Target, a protein kinase domain-containing protein from Neobatrachia: MATNMEVKKNLAKNLLHLISETSENLRMMEVTDHFELLEELGKGSYGKVFMGKHKHSDEMVAVKMLAKDKTPLDNFLLEYGISLTLSCHPHIIRTHEIVFHTSKDFIFVQEVAPAGNLLSIVKAKVGMQEDMLKRCVPQIASALGFMHSKGLVHRDIKLDNILLMDAECHSVKLADFGLTRLQGTSVPSMSWYIPYMAPELCALKKEEHLLLHPSLDIWAFGVLVYIALTGVFPWNGALRRDERYKEFAWWQLRKDLSNAPEMWKKISAGAREMFWELLALSPSDRCSAMDVLKYICLPWKLEVHSEYTRNSSLLPLTSTLYEVNTGDTSSSTFCIPPDLEMACHTIGAEVEIL

Starting minibinder, 85 residues: MSVKEMSKKERKKFFRRVLLRLYLMVLFAMYPFADSDDPDAFDDYIIELYESLSDSQKEDIKIFKEWWLENNDPDSPTSKVLNKL

This is the structural model for those sequences.
Amino acid sequence: MATNMEVKKNLAKNLLHLISETSENLRMMEVTDHFELLEELGKGSYGKVFMGKHKHSDEMVAVKMLAKDKTPLDNFLLEYGISLTLSCHPHIIRTHEIVFHTSKDFIFVQEVAPAGNLLSIVKAKVGMQEDMLKRCVPQIASALGFMHSKGLVHRDIKLDNILLMDAECHSVKLADFGLTRLQGTSVPSMSWYIPYMAPELCALKKEEHLLLHPSLDIWAFGVLVYIALTGVFPWNGALRRDERYKEFAWWQLRKDLSNAPEMWKKISAGAREMFWELLALSPSDRCSAMDVLKYICLPWKLEVHSEYTRNSSLLPLTSTLYEVNTGDTSSSTFCIPPDLEMACHTIGAEVEIL
Amino acid sequence: MSVKEMSKKERKKFFRRVLLRLYLMVLFAMYPFADSDDPDAFDDYIIELYESLSDSQKEDIKIFKEWWLENNDPDSPTSKVLNKL
Repeated sequence: MATNMEVKKNLAKNLLHLISETSENLRMMEVTDHFELLEELGKGSYGKVFMGKHKHSDEMVAVKMLAKDKTPLDNFLLEYGISLTLSCHPHIIRTHEIVFHTSKDFIFVQEVAPAGNLLSIVKAKVGMQEDMLKRCVPQIASALGFMHSKGLVHRDIKLDNILLMDAECHSVKLADFGLTRLQGTSVPSMSWYIPYMAPELCALKKEEHLLLHPSLDIWAFGVLVYIALTGVFPWNGALRRDERYKEFAWWQLRKDLSNAPEMWKKISAGAREMFWELLALSPSDRCSAMDVLKYICLPWKLEVHSEYTRNSSLLPLTSTLYEVNTGDTSSSTFCIPPDLEMACHTIGAEVEIL
Repeated sequence: MSVKEMSKKERKKFFRRVLLRLYLMVLFAMYPFADSDDPDAFDDYIIELYESLSDSQKEDIKIFKEWWLENNDPDSPTSKVLNKL
């Protein structure tokens, strides 16, 4: 039986070999050589996803096109390699062994999620049906537990990245591994904040770095569940200046589950305990993703009287600014990738490449 | 074959693949030991990763190491990593 450490070592070795082999065999092709492109399924700063039909098999697929001018080769290869490695899990989107590039894009191919994403079914100020959410949560927790057992940190857990294989959420799948990295990777502070971001990441100063840990995903999972249950963000950011976050932080520090802030009063006592475990202020106090299963049989929302007024706006669109890489663009003297320094930052190794 | 014997086009392709490989080796060697206090854990594991490479991949790193050490500070962080291999 392999130890937990040996499992993580084997993953790292397998990724090294997979990515190296992929890089050496990466062929230039045109998308239309093998696929008929249909409607666009999604768009972001990185590129686009299209529905495609494989010309020979008629199989419907998702064609992920990552713009080369916005996606370094190593980021592409990490996303593909990690996506393919995780494909064996039933609640992680399946990645096909189809990878190539065009003049403008890096391309890989995944299964289609025909019912969209979880964000699309969460109603502002209402949330989604509790029973449907309780079907989703075990599936998401299983995917996260699997990733975390391999030492992978997703870094982009949000409603948008939970894809629906059916409208009733009997099957959901975690997607988008573009930011996924190994635990222990050093990441810099960000210049923006979103509700999913853990407080230790939000608190980083410009010069500071954080070592990635699965607890970042656990925080984001807690925020995801809150939004799905209630239809509102618990805060705009986990920052001392954010009044809703401050109230939550103080509530947790008081260690008095019963005296909840306004935003949490509709949450049952059992679910409040679940959220305290997911959203523990200290990363080391956060539970594992699978620990939430002990709460599935409890009610999560308290009884609601007649309908509330809908005075709040829809959920803000804050989910798209996960540009972690600020690449040093100054050097023109190198014929090789400029940022070996980025590759080495955790051990303090720096490279000048002549 | 040494880096000096390569054409400009050959050198560009060589550096791209070797730097990617070296970057990934360093990145992945840090990972299993992120929570470890063992000072030798990184060194032991990056050597293990190196030994898992094909003969051609190892040769690429040896060629790059020779070039790097001739052209850079032998006490630089990258030189220190290369000297472990």

The site combined a helical stretch of the target from M5 to E24, patches around D74 and L182, and a loop and helix from S331 to I347. Binder helix 1 supplied most starting contacts, with helix 2 alongside target K9, K13, L16 and H17. All structures and binding effects here were inferred by computation, not observed. Each variant was compared with its parent, the best design up to that point.

## Variant 1: L24V, A34G

Binder L24 rested against target I19, and binder A34 against target G184. The L24V/A34G variant was predicted to be a worse binder than the parent. No reliable bound arrangement emerged. Both substitutions shortened side chains and may have loosened the fit, but their effects could not be separated.

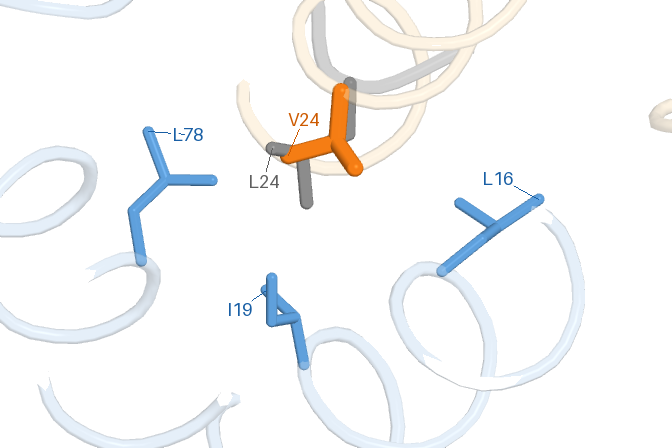
L24V, with the old side chain in gray, the new one in orange, and target L16, I19 and L78 in blue. The close-ups each come from a single predicted structure, whose polar contacts are dashed; the description keeps to bonds found in a majority of the models.

## Variant 2: Y45F

In binder helix 2, Y45 lay against target K9 and hydrogen-bonded to its backbone. Modelling Y45F gave greatly improved binding. F45 lost the hydrogen bond but touched both K9 and A12 on the target. A plain ring probably suited this largely nonpolar spot better than a hydroxyl, which is costly to bury. Y45F was carried forward.

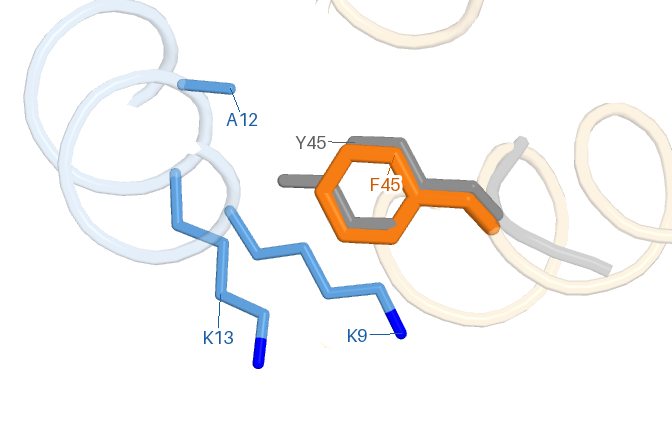
Y45F beside target K9, A12 and K13.

## Variant 3: F45Y, I46Y

Binder F45 contacted target K9 and A12, while its neighbor I46 had no lasting target contact. Together, F45Y and I46Y were predicted to reduce binding sharply. Y45 regained its hydrogen bond but lost target A12, Y46 stayed off the interface, and binder E48 lost its salt bridge to target K9. Given variant 2, the restored hydroxyl was the likely cause.

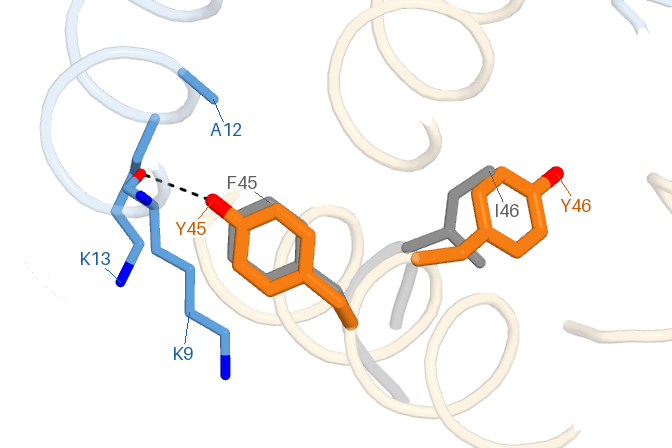
F45Y and I46Y with target K9, A12 and K13.

## Variant 4: F28K, S76A

F28 in binder helix 1 sat among target A12, L15, L16, L78 and L182; binder loop residue S76 grazed target D339. With F28K and S76A introduced, the design became a much weaker binder in the model, with no dependable placement. Burying a charged lysine among leucines was the probable problem, although F28K was not tested alone.

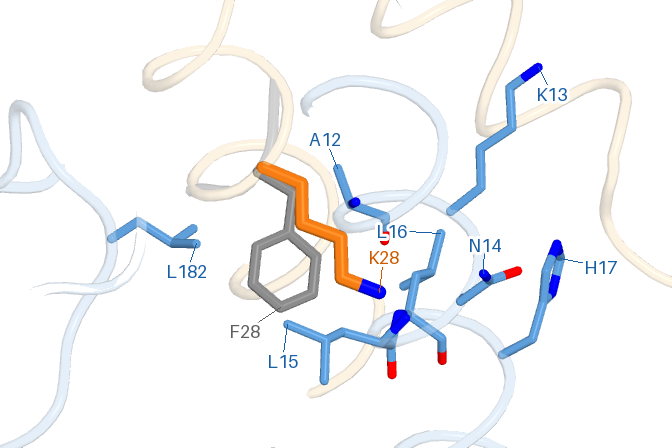
F28K laid onto the parent's pose, near target A12, L15, L16 and L182.

## Variant 5: Y23R, Q57A

Y23 in binder helix 1 touched target D74, I336 and L340, and Q57 in helix 3 just reached target S20 and E24. The Y23R/Q57A variant was computed to bind less well than the parent. R23 formed salt bridges with target D74 and E341 but lost L340, and A57 made no stable contact. The new charge pairs may not have repaid the loss of the ring or the glutamine.

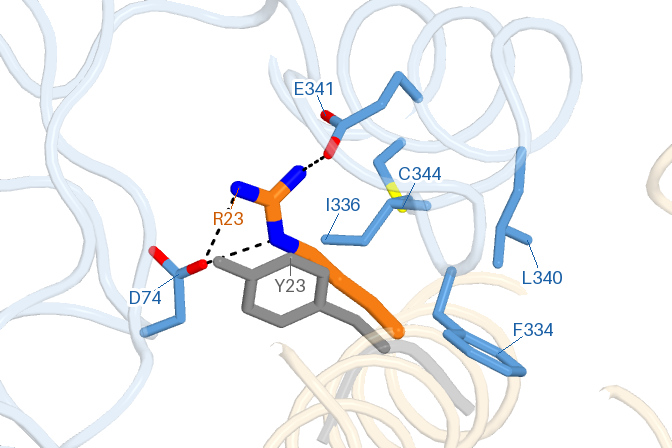
Y23R among target D74, I336, L340, E341 and C344.

## Variant 6: K12M, F15Q

In binder helix 1, K12 had no persistent target contact and F15 leaned on target I347. The model indicated improved binding for K12M with F15Q. Neither new residue engaged the target steadily, so their contacts did not explain the gain. A small repositioning may have helped: binder L19 moved from target I347 to L340, while binder F28 and L53 picked up target I19 and L16, respectively. Both substitutions were kept.

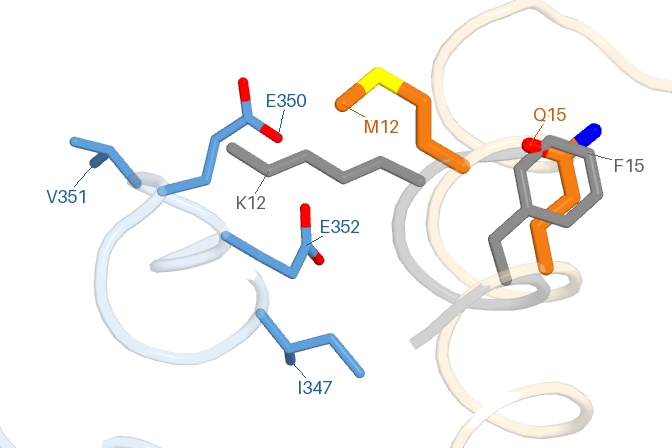
K12M and F15Q near target I347, E350, V351 and E352.

## Variant 7: L19P, E48N

Binder L19 met target L340 and A343, and binder E48 formed salt bridges with target K9 and K13. In this binder, L19P and E48N greatly reduced predicted binding, leaving the bound position uncertain. Proline probably distorted helix 1, and asparagine removed a charge that complemented the lysines; either could have mattered.

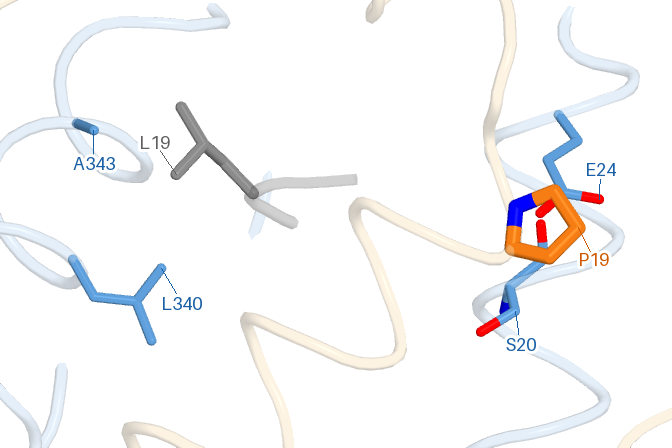
L19P superimposed on the parent's pose, with target S20, E24, L340 and A343.

## Variant 8: L19F, R21Y

Binder L19 touched target L340 and A343, while R21, also in helix 1, formed a salt bridge with target E24. Once L19F and R21Y were introduced, the design was predicted to bind more tightly. F19 kept the same partners. Y21 lay against target S20 and E24 and hydrogen-bonded to E24, and binder Q57 gained a hydrogen bond to S20. Ring packing plus hydrogen bonding may have outweighed the salt bridge, though F19 could also have contributed. This variant became the parent.

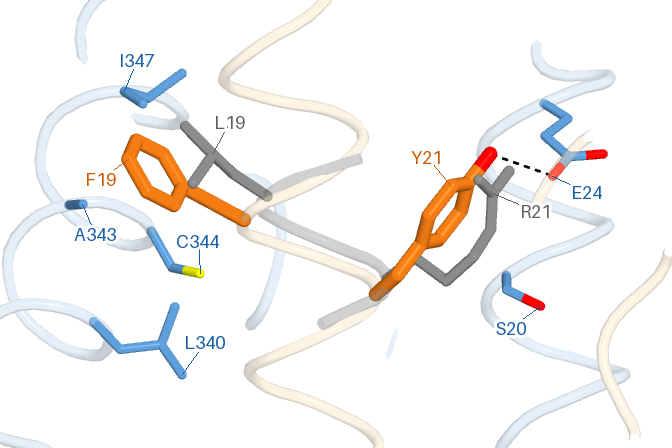
L19F and R21Y with target S20, E24, L340 and A343.

## Variant 9: Y23W, D38V

Binder Y23 hydrogen-bonded to target D74 and nestled among I336, L340, E341 and C344; binder loop residue D38 brushed target F334. The Y23W/D38V variant was modelled as a far worse binder than the parent. W23 added target L78 but lost the hydrogen bond, binder L27 lost its own L78 contact, and V38 had no steady partner. The larger ring may have crowded this junction, but an effect of D38V was not excluded.

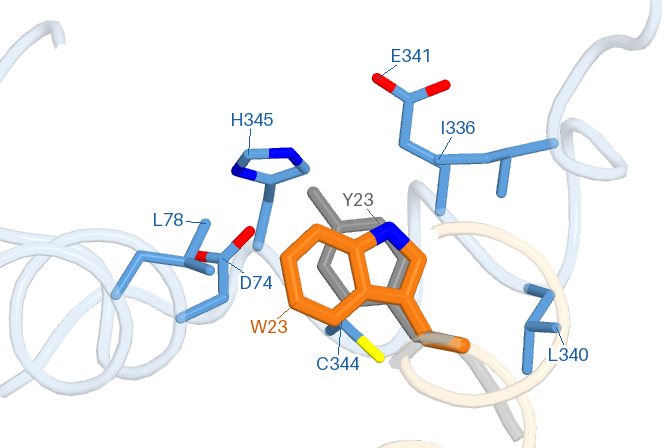
Y23W among target D74, L78, I336, L340, E341 and C344.

## Variant 10: Y21T

Binder Y21 covered target S20 and E24, with a hydrogen bond to the latter. The computed result for Y21T was impaired binding. T21 only skimmed target L16, and binder Q57 lost its hydrogen bond to target S20. Threonine was probably too short to reach the surface that tyrosine had covered.

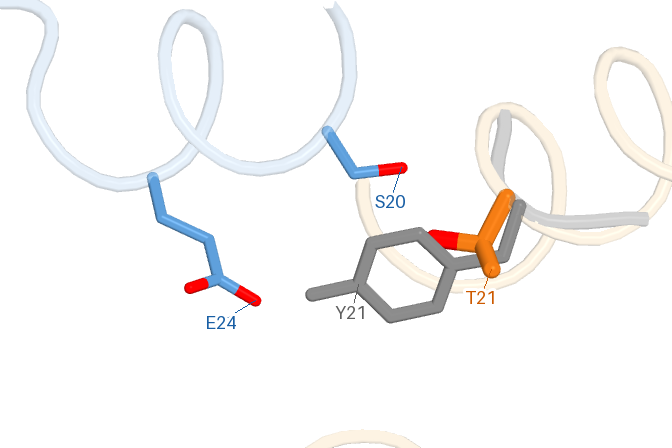
Y21T opposite target S20 and E24.

## Variant 11: Y31F, T78L

Y31, ending binder helix 1, contacted target K8, G151, L182 and Q183. T78 in binder helix 4 hydrogen-bonded to target D339. Y31F with T78L was predicted to cut binding substantially. F31 exchanged target Q183 for L11, while binder L78 touched target L340 and kept only the backbone hydrogen bond with D339. Each substitution removed a hydroxyl near polar target groups, so either could have been responsible.

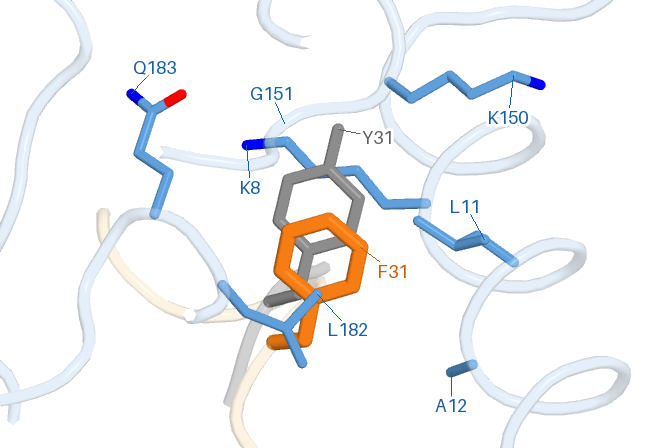
Y31F with target K8, L11, G151, L182 and Q183.

## Variant 12: Y21R, F42Q

Binder Y21 engaged target S20 and E24, and F42 in helix 2 rested on target F334. After Y21R and F42Q, modelled binding became much weaker. R21 recovered the salt bridge to E24 but did not cover S20, and neither Q42 nor binder F33 held on to target F334. Losing aromatic packing in both places plausibly accounted for the drop.

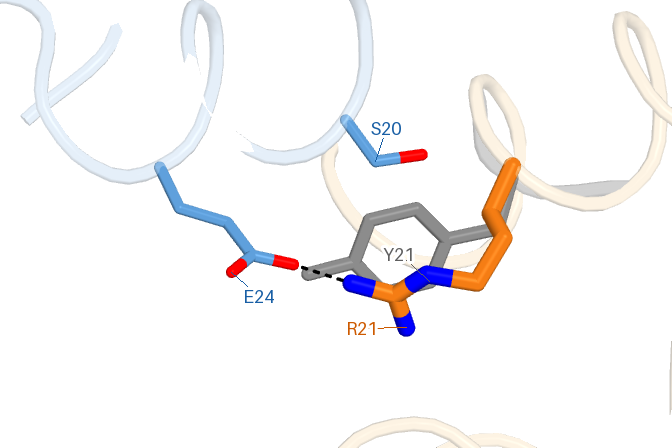
Y21R beside target S20 and E24.

## Variant 13: R16M, Y23R

In binder helix 1, R16 touched target I347, and Y23 spanned target D74, I336, L340, E341 and C344. The R16M/Y23R variant was predicted to be a much poorer binder than the parent. M16 added target C344 and G348. R23 again formed salt bridges with target D74 and E341, but lost I336 and C344. Together with variant 5, this suggested that tyrosine's fit mattered more than charge pairing, though neither variant isolated Y23R.

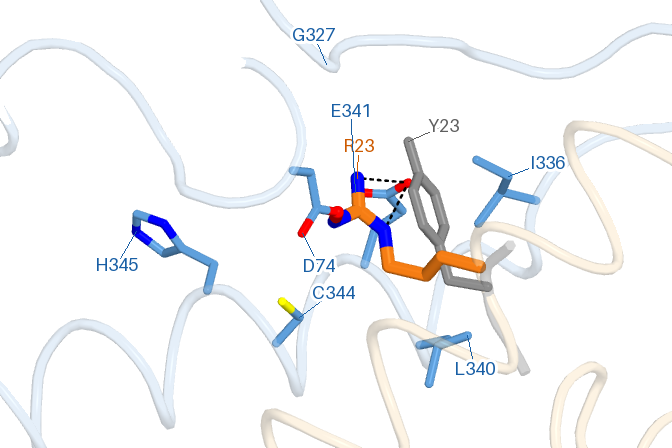
Y23R with target D74, I336, L340, E341 and C344.

## Variant 14: F19H, Q57K

Binder F19 lay on target L340 and A343, and binder Q57 hydrogen-bonded to target S20 and E24. Modelling F19H with Q57K showed essentially unaltered binding. H19 kept the same partners, while K57 traded the hydrogen bonds for salt bridges to target E21 and E24. Both replacements may have been adequate, or their effects may have cancelled. The parent was retained.

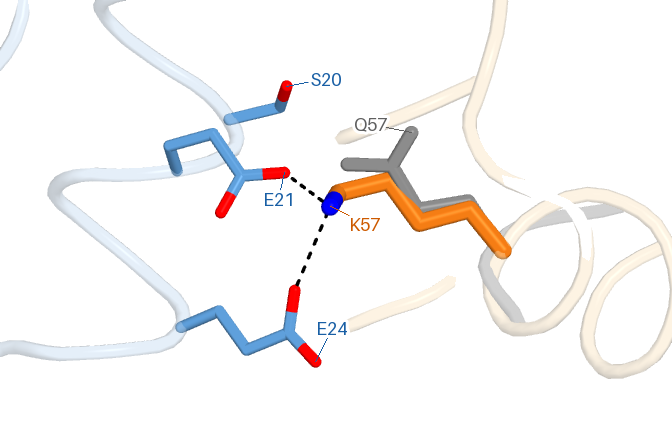
Q57K near target S20, E21 and E24.

## Variant 15: F28W, S36T

Binder F28 filled the pocket lined by target A12, L15, L16, I19, L78 and L182. Binder loop residue S36 lightly touched target S331, S332 and F334. F28W and S36T strongly reduced computed binding. The binder adopted a different pose, with W28 against target P337 and L340 and T36 lacking stable contact. Tryptophan was probably too bulky for the pocket, although S36T may have played a part.

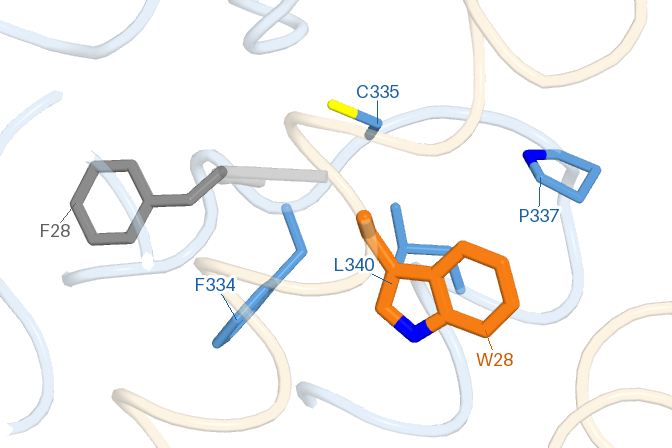
F28W with the parent laid onto the new pose, near target F334, C335, P337 and L340.

## Variant 16: F28M

Binder F28 occupied the same leucine-rich pocket. With F28M introduced, the design was predicted to bind neither appreciably more tightly nor more weakly. M28 kept target A12, L15 and L16 but lost I19, L78 and L182, while binder K13 and T78 gained target I353 and L340, respectively. A flexible nonpolar side chain apparently sufficed, perhaps helped by those distant gains. F28M was not carried forward.

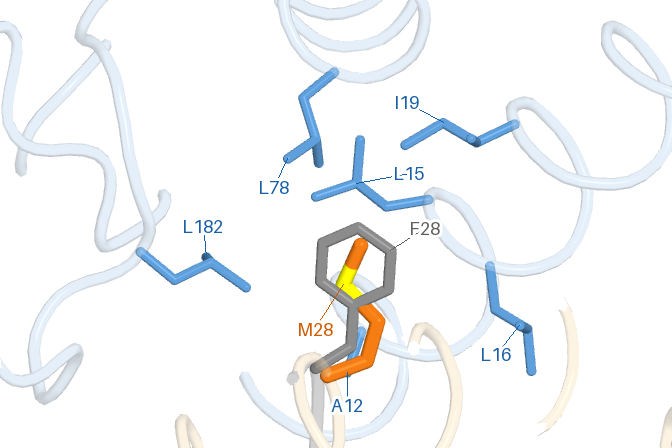
F28M among target A12, L15, L16, I19, L78 and L182.

## Final design and target preferences

Variant 8 was the best design, carrying K12M, F15Q, L19F, R21Y and Y45F. It was predicted to bind far better than the starting design, through a confidently modelled interface.

Final sequence: MSVKEMSKKERMKFQRRVFLYLYLMVLFAMYPFADSDDPDAFDDFIIELYESLSDSQKEDIKIFKEWWLENNDPDSPTSKVLNKL

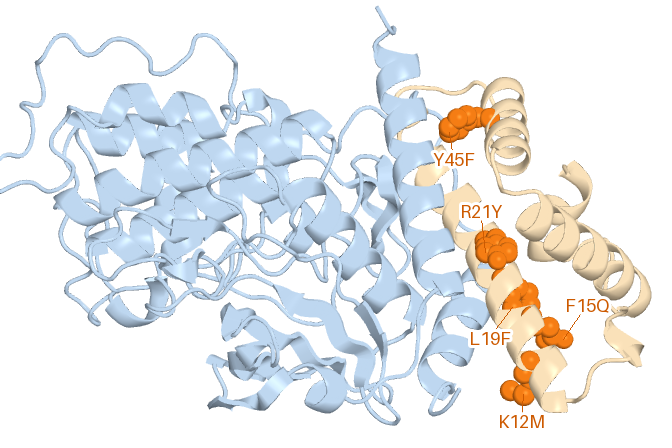
The final complex, with the target in pale blue, the binder in pale orange and side chains that differ from the start as orange spheres.

The predictions favored an interface carried by binder helix 1. Position 28 suited phenylalanine or methionine in the target's leucine-rich pocket, and position 19 suited a ring against target L340 and A343. Tyrosine was favored at binder 21 and 23, where it combined packing with hydrogen bonds to target E24 and D74, respectively. On helix 2, phenylalanine was strongly preferred to tyrosine at 45, against target K9 and A12.

Paired substitutions gave more tentative support for keeping the hydroxyls of binder Y31 and T78, the ring of F42 and the negative charge of E48. With the same caveat, the predictions argued against lysine or tryptophan at binder 28, arginine or tryptophan at 23, proline within helix 1, and shorter side chains at 24 and 34.